Side-chain swaps in a minibinder for a bacterial FAS1-like dehydratase domain-containing protein

Target sequence: MSAIETIGTGFTWDELPVGRKFKTYGRTITEADIVNFISATGMLEVLFTNKEFLRDAGFDGRLVPGGQVFCMAEGLLFQTALQGVGVAFLNMELDIKGPTYAGDTIHVEVEVIESRPSKGKPGMGLVRTRNQVVKQDGSVVMIYTPLRLVKGRENLHA

Starting binder, 87 residues: GKKSVRVRFNFDIKGIPEEDNEDDEAPKKSRSKAEVFIGDDDDPWSDDDLVKTYEVDDASSPAALAAPAFLALMEASRLQLLKLLLS

Structure prediction before any mutation:
């Protein structure tokens, strides 16, 4: 139908066999990112808005909400590996391993740990990955294991 | 310390069979929910570590499922920071 090709589509489930590993580019989290997130979500708690409160408690820097770290990690994946191929987010377990501060650069390291055909959606697959959110110093701040329904090659136009 | 903040999501999405979502023995439909835990690494996801549950009574669209996920992530963020401040 269209003469113009859409590019930048993420991985179909048949491209995501168990054991495949990949990682995203990093993204630096700025104070502006934090302000935008807490303002948009209403998470205007002194822990995120008041540097004097945190400094008095012994923290030097502006903490990133754990939920923001998750959302931004997913953003790094949705602009790449998950672009245009994700159908549904079904379940996950998420473990917050450490703090993230303004100025930190995070990226996501992904391993496919489950990849199987969907019984209910022909041509699609169920993919579980183990995602590690990693800071510039190599420390892991978050680990999560989403199960997603992902398109197959024949489903890209459906 | 030794305690971690954890979140577990399960979403019952219309049109997706339970066996695709790894729901197991009970034939009874599970409600979509997000759960927040705080506990040790040795026994993660223990019922004794459950702090908060956010459920959707009647989810007819994917948008309705976003609220429990958002609320769970907000609570987890608050608990992580409180844990850091109290440690």
């Amino acid at each position: 139908m269209s003469a113009i090709e859409t590019i930048g589509t993420g991985f179909t489930w048949d491209e995501l066999p168990v054991g495949r590993k990949f990682k995203t580019y990093g993204r630096t989290i700025t104070e502006a990112d934090i302000v935008n997130f807490i303002s948009a979500t209403g998470m205007l708690e002194v822990l995120f808005t008041n540097k004097e409160f945190l400094r008095d408690a012994g923290f030097d820097g502006r903490l990133v909400p754990g939920g923001q770290v998750f959302c931004m990690a997913e953003g790094l994946l949705f602009q790449t590996a998950l672009q245009g191929v994700g159908v549904a987010f079904l379940n996950m377990e998420l473990d917050i391993k450490g703090p993230t501060y303004a100025g930190d650069t995070i990226h996501v390291e992904v391993e496919v740990i489950e990849s199987r055909p969907s019984k209910g959606k022909p041509g699609m697959g169920l993919v579980r990955t183990r995602n590690q959110v990693v800071k510039q110093d190599g420390s892991v701040v978050m680990i999560y294991t989403p199960l997603r329904l992902v398109k197959g090659r024949e489903n890209l136009h459906a | 310390g030794k305690k971690s903040v954890r979140v577990r999501f399960n979403f019952d999405i219309k049109g997706i069979p339970e066996e695709d979502n790894e729901d197991d023995e009970a034939p009874k439909k599970s409600r979509s929910k997000a759960e927040v835990f705080i506990g040790d690494d040795d026994d993660p996801w223990s019922d004794d570590d459950l702090v908060k549950t956010y459920e959707v009574d009647d989810a007819s669209s994917p948008a309705a499922l976003a609220a429990p996920a958002f609320l769970a992530l907000m609570e987890a963020s608050r608990l992580q920071l409180l844990k850091l401040l109290l440690s």

The binder's first strand pairs with target residues L90 to I96 through backbone hydrogen bonds. Its helix lies on a largely nonpolar target surface that includes M43, L47, F48, F59 and F70, while a loop reaches toward target residues R116 to G120. All structures and changes in binding described here are computed predictions, unconfirmed by measurement.

Each design makes one swap in the baseline, the best binder so far, and is compared with it.

1. Q: Binder loop residue N21 rests against target L90 and hydrogen-bonds to target N91. What does N21S do?

A: The swap is predicted to destabilize the complex and is dropped. The design cannot be placed reliably on the target, so its contacts are unknown. Serine may be too short to reproduce asparagine's hydrogen bond.

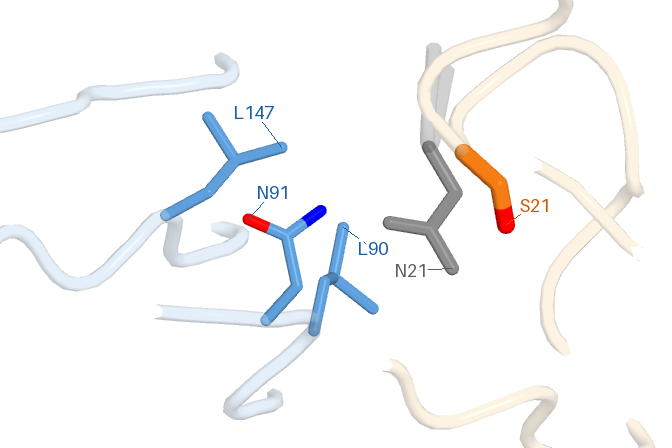
N21S beside target L90, N91 and L147, with the old side chain gray, the new one orange and target residues blue. The close-ups each come from a single predicted structure, whose polar contacts are dashed; the text goes by what most predictions agree on, which may be fewer bonds.

2. Q: In the same binder loop, E19 lies against target K119. What follows when E19K reverses its charge?

A: A less stable complex is predicted, so E19 stays. The lysine sits against target R116, and binder D20 loses its backbone hydrogen bond to that arginine. Repulsion from this positive patch is a likely cause.

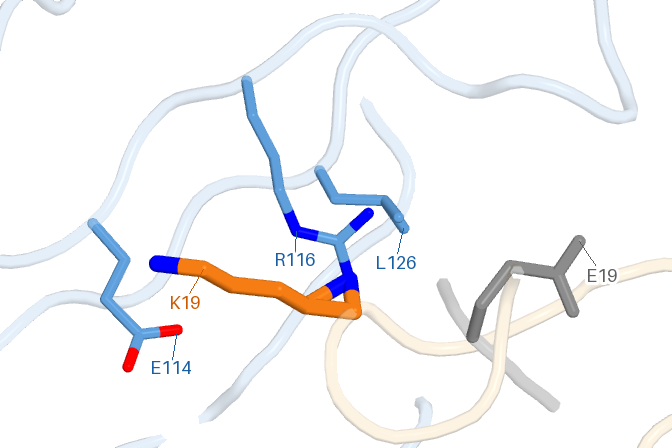
E19K near target E114, R116 and L126, with the old binder overlaid on the new pose.

3. Q: Binder loop residue E22 only grazes target R116. How does the shorter acid of E22D fare?

A: Predicted stability is about the same, and the baseline stands. Aspartate also just brushes R116, so this position probably contributes little. Some contacts disappear elsewhere, including the salt bridge from binder D41 to target K97, without an evident cost.

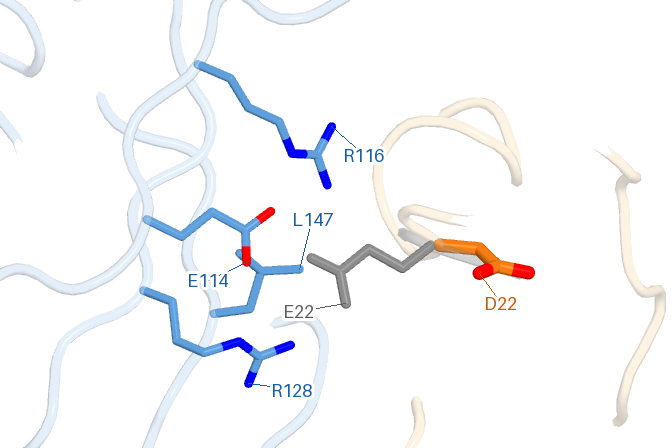
E22D with target E114, R116, R128 and L147.

4. Q: On the binder strand, R6 lies against target D95 and forms a salt bridge with it. What happens with R6F?

A: This design is predicted to destabilize the complex and is set aside. Phenylalanine still touches D95 but cannot pair with its charge, which probably explains the result. Binder V5 also loses its packing against target I96.

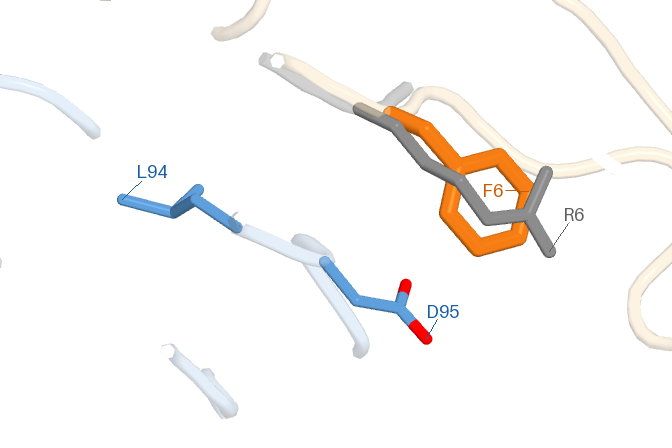
R6F alongside target L94 and D95.

5. Q: Binder helix residue L81 sits among target L47, F48 and L63. What comes of L81Y?

A: Tyrosine is predicted to stabilize the complex, and L81Y enters the baseline. It keeps leucine's partners, reaches target F59 and P99, and hydrogen-bonds to the target backbone at V64 and T100. Binder R78 also gains a salt bridge with target E45. The ring likely fills the pocket more fully while placing its hydroxyl beside polar backbone groups.

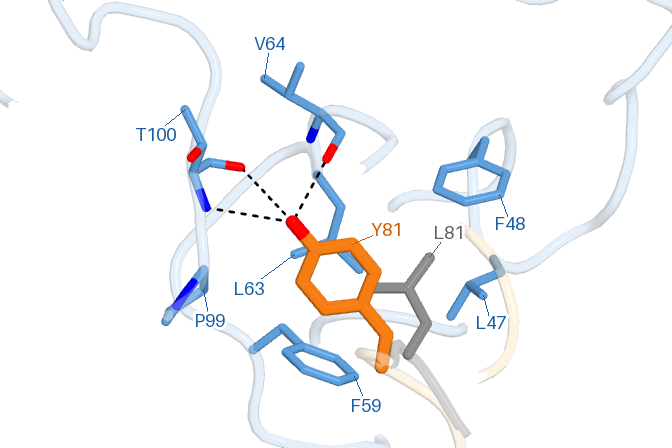
L81Y among target L47, F48, F59, L63, V64, P99 and T100.

6. Q: In this baseline, M74 of the binder helix contacts target F37, T41 and M43. How does M74I compare?

A: It is predicted to destabilize the complex greatly, so methionine is kept. Of those target residues, isoleucine touches only M43. A long, flexible side chain seems to follow this surface better than a short, branched one.

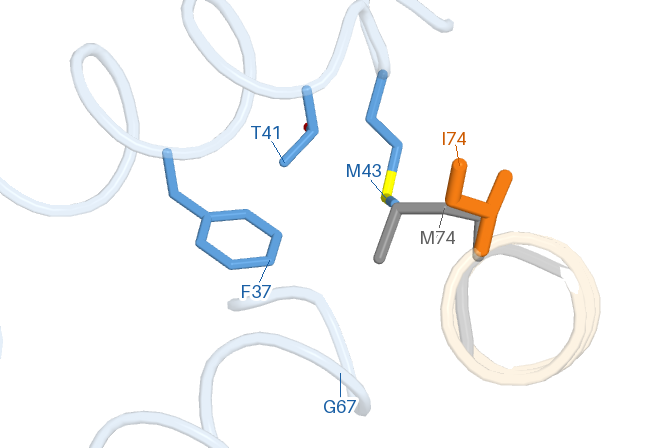
M74I with target F37, T41, M43 and G67.

7. Q: Binder helix residue Q80 leans on target I96 and hydrogen-bonds to the backbone of target G66. What is the effect of the similarly shaped Q80E?

A: Strong destabilization is predicted, and the swap is discarded. Glutamate keeps the I96 contact but loses the hydrogen bond. It lacks the amide's hydrogen-bond donor and brings a charge to a rather nonpolar spot, and either could be costly.

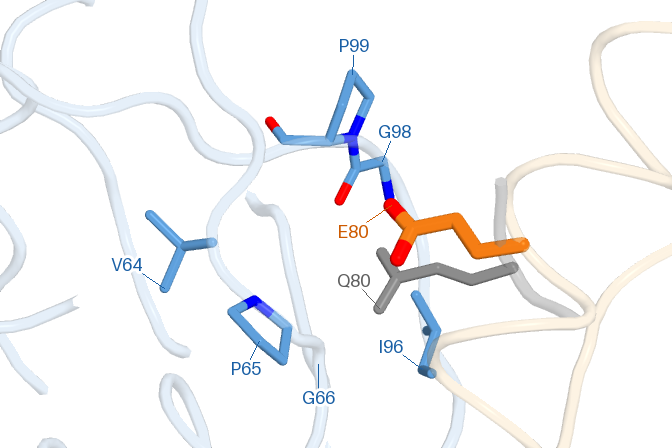
Q80E amid target V64, P65, G66, I96, G98 and P99.

8. Q: Binder N21 now touches target L90 and makes both side-chain and backbone hydrogen bonds to target N91. What if N21Q lengthens it by one carbon?

A: The complex is predicted to be much less stable, so N21 remains. Glutamine still meets L90, but the bonds to N91 are gone. Together with the serine result, this suggests that the site needs an amide at just asparagine's reach.

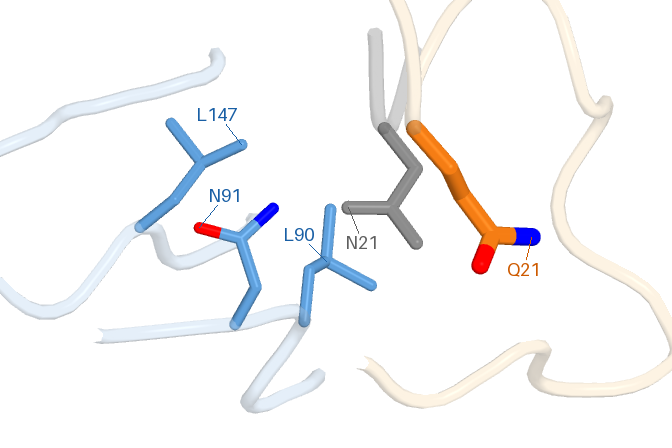
N21Q next to target L90, N91 and L147.

9. Q: A76 on the binder helix makes only glancing contact with target I96. What does the much larger side chain of A76W do?

A: It is predicted to destabilize the complex severely and is not carried forward. Tryptophan contacts target G66, L94, I96 and M142, but binder V7, F9 and I13 lose their packing on target L94, F89 and L90, respectively. The bulky ring may gain its contacts by crowding the neighboring strand.

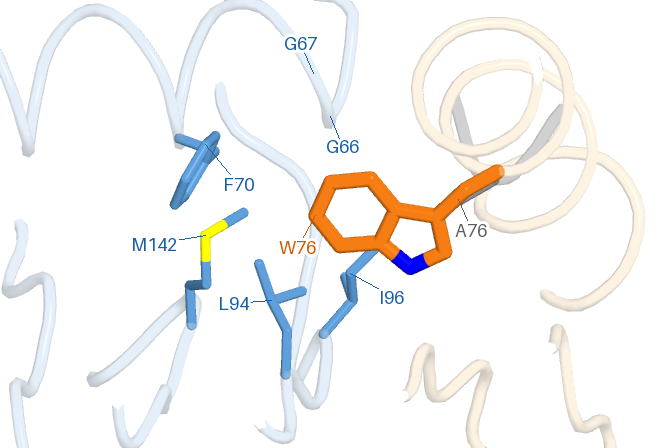
A76W with target G66, G67, F70, L94, I96 and M142.

10. Q: Binder loop residue E18 has no consistent partner on the target. How does removing its charge with E18N turn out?

A: The swap is predicted to stabilize the complex and joins L81Y in the baseline. Asparagine has no consistent partner here either. Binder P17 gains contact with target K121, while binder I13 and I16 leave target L90. The loop may settle differently, but the contacts do not explain the gain.

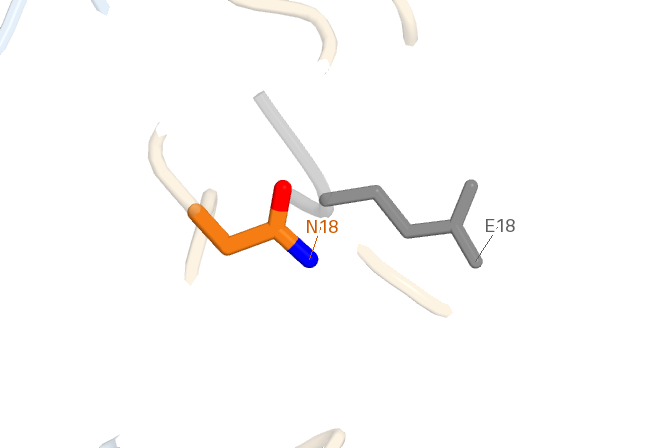
E18N, with no target residue near enough to draw.

11. Q: In another binder loop, D41 lies near the like charge of target D95. What results from D41M?

A: Predicted stability is essentially unchanged, so D41 is retained. Methionine rests against target K97. Binder W45 loses its hydrogen bond to target E93, while binder Q80 gains one to the backbone of target G98. The gains and losses may simply cancel.

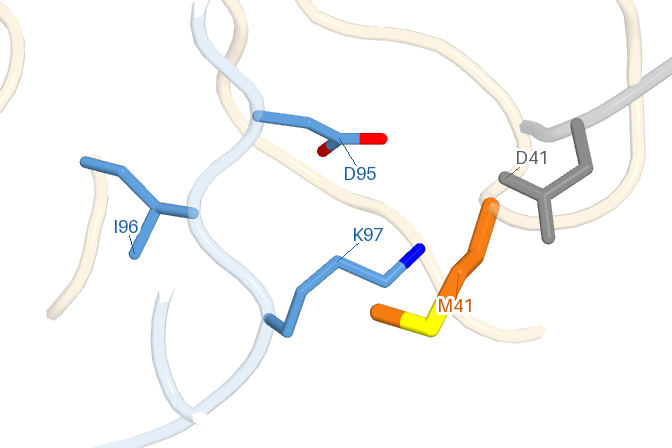
D41M beside target D95, I96 and K97.

12. Q: Binder strand residue F9 nestles against target F89 and M92 and pairs with the M92 backbone. Where does F9K leave the complex?

A: A large loss of stability is predicted, and the baseline is unchanged. No trustworthy pose emerges from which to read new contacts. A plausible reason is the cost of burying a charge between nonpolar side chains.

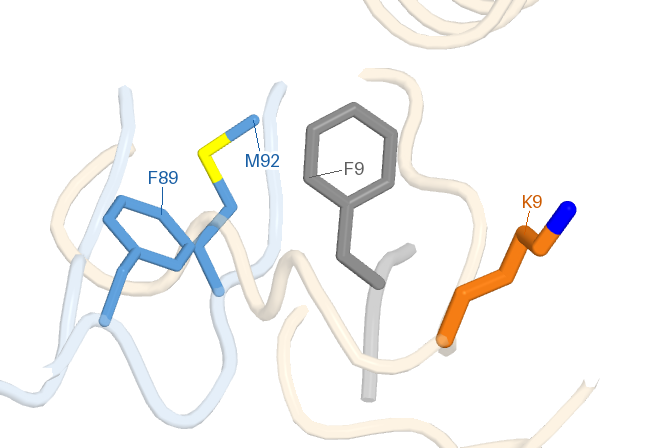
F9K overlaid on the baseline's pose, with target F89 and M92.

13. Q: Back on the binder helix, M74 currently touches target T41 and M43. How does an aromatic ring fare in M74Y?

A: Tyrosine is predicted to destabilize the complex, so M74 stays. The ring keeps M43 but loses T41, and other helix contacts shift, with binder Y81 trading target F48 for F53. Like isoleucine, tyrosine seems unable to match methionine's flexible fit.

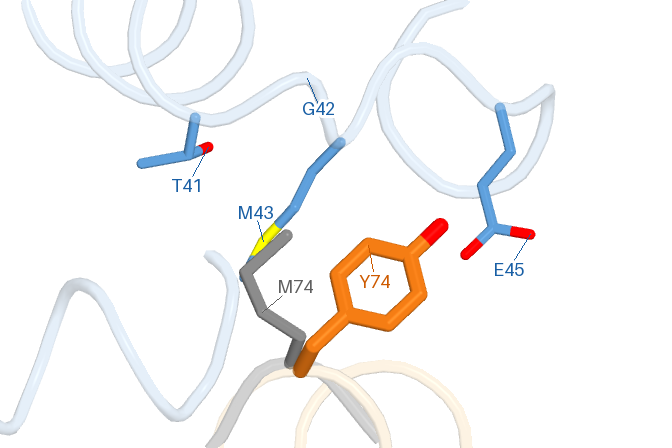
M74Y near target T41, G42, M43 and E45.

14. Q: Binder F9 still lies against target F89 and M92. What happens when F9I replaces its ring with a branched chain?

A: This swap is predicted to stabilize the complex and becomes part of the baseline. Isoleucine keeps the packing and backbone pairing with M92 but gives up F89, so contacts alone do not account for the gain. Unlike lysine, it keeps the site nonpolar, and its preference for strand conformations may help.

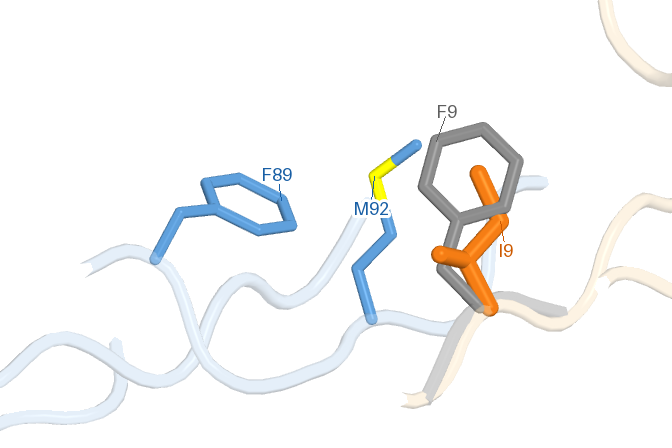
F9I beside target F89 and M92.

15. Q: Binder loop residue E22 now just skims target K119. What does trimming it with E22A do?

A: The swap is predicted to neither stabilize nor destabilize the complex appreciably, and it is not kept. Alanine is just as marginal a neighbor of K119. As with aspartate, the result suggests that this side chain matters little.

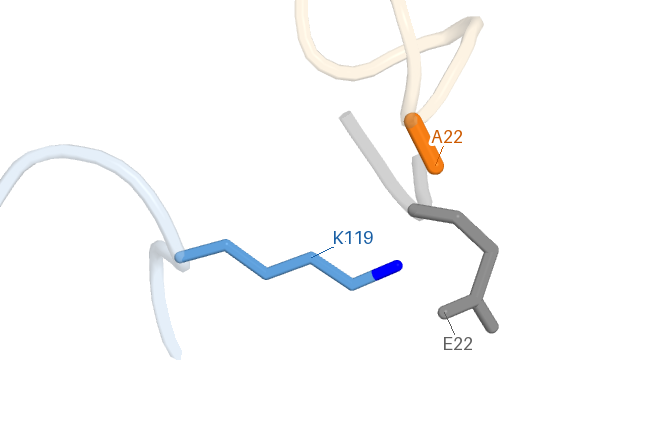
E22A with target K119.

The best design overall carries F9I, E18N and L81Y, and it is predicted to form a far more stable complex than the starting binder.

Final sequence: GKKSVRVRINFDIKGIPNEDNEDDEAPKKSRSKAEVFIGDDDDPWSDDDLVKTYEVDDASSPAALAAPAFLALMEASRLQYLKLLLS

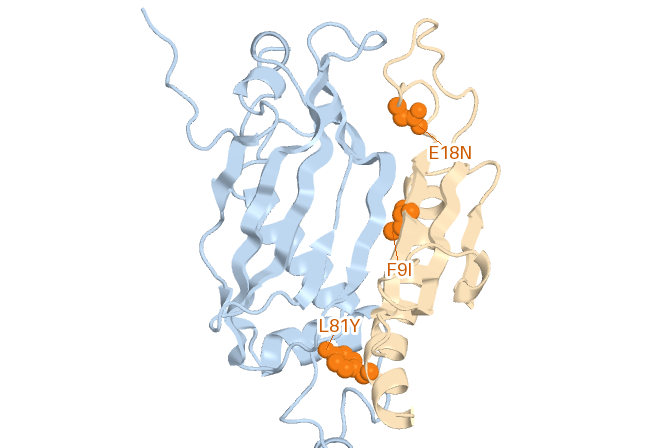
The whole final complex, with the target pale blue, the binder pale orange and side chains that differ from the start as orange spheres.

For this target, the predictions favor a binder strand whose positions 5, 7, 9 and 11 pair with the backbone of target I96, L94, M92 and L90. Binder position 9 suits a nonpolar side chain, with isoleucine ahead of phenylalanine and lysine one to avoid. Position 6 favors a positive charge facing target D95.

On the binder helix, they favor tyrosine at 81, where a ring and hydroxyl can meet both nonpolar side chains and backbone. Flexible methionine is preferred at 74, a neutral amide at 80 and small alanine at 76. Isoleucine or tyrosine at 74, glutamate at 80 and tryptophan at 76 are all disfavored.

In the binder loops, they favor asparagine at 21 to hydrogen-bond with target N91, and at 18 for reasons that remain unclear. Positions 22 and 41 tolerate the swaps tried, whereas a positive charge at 19, close to target R116, is best avoided.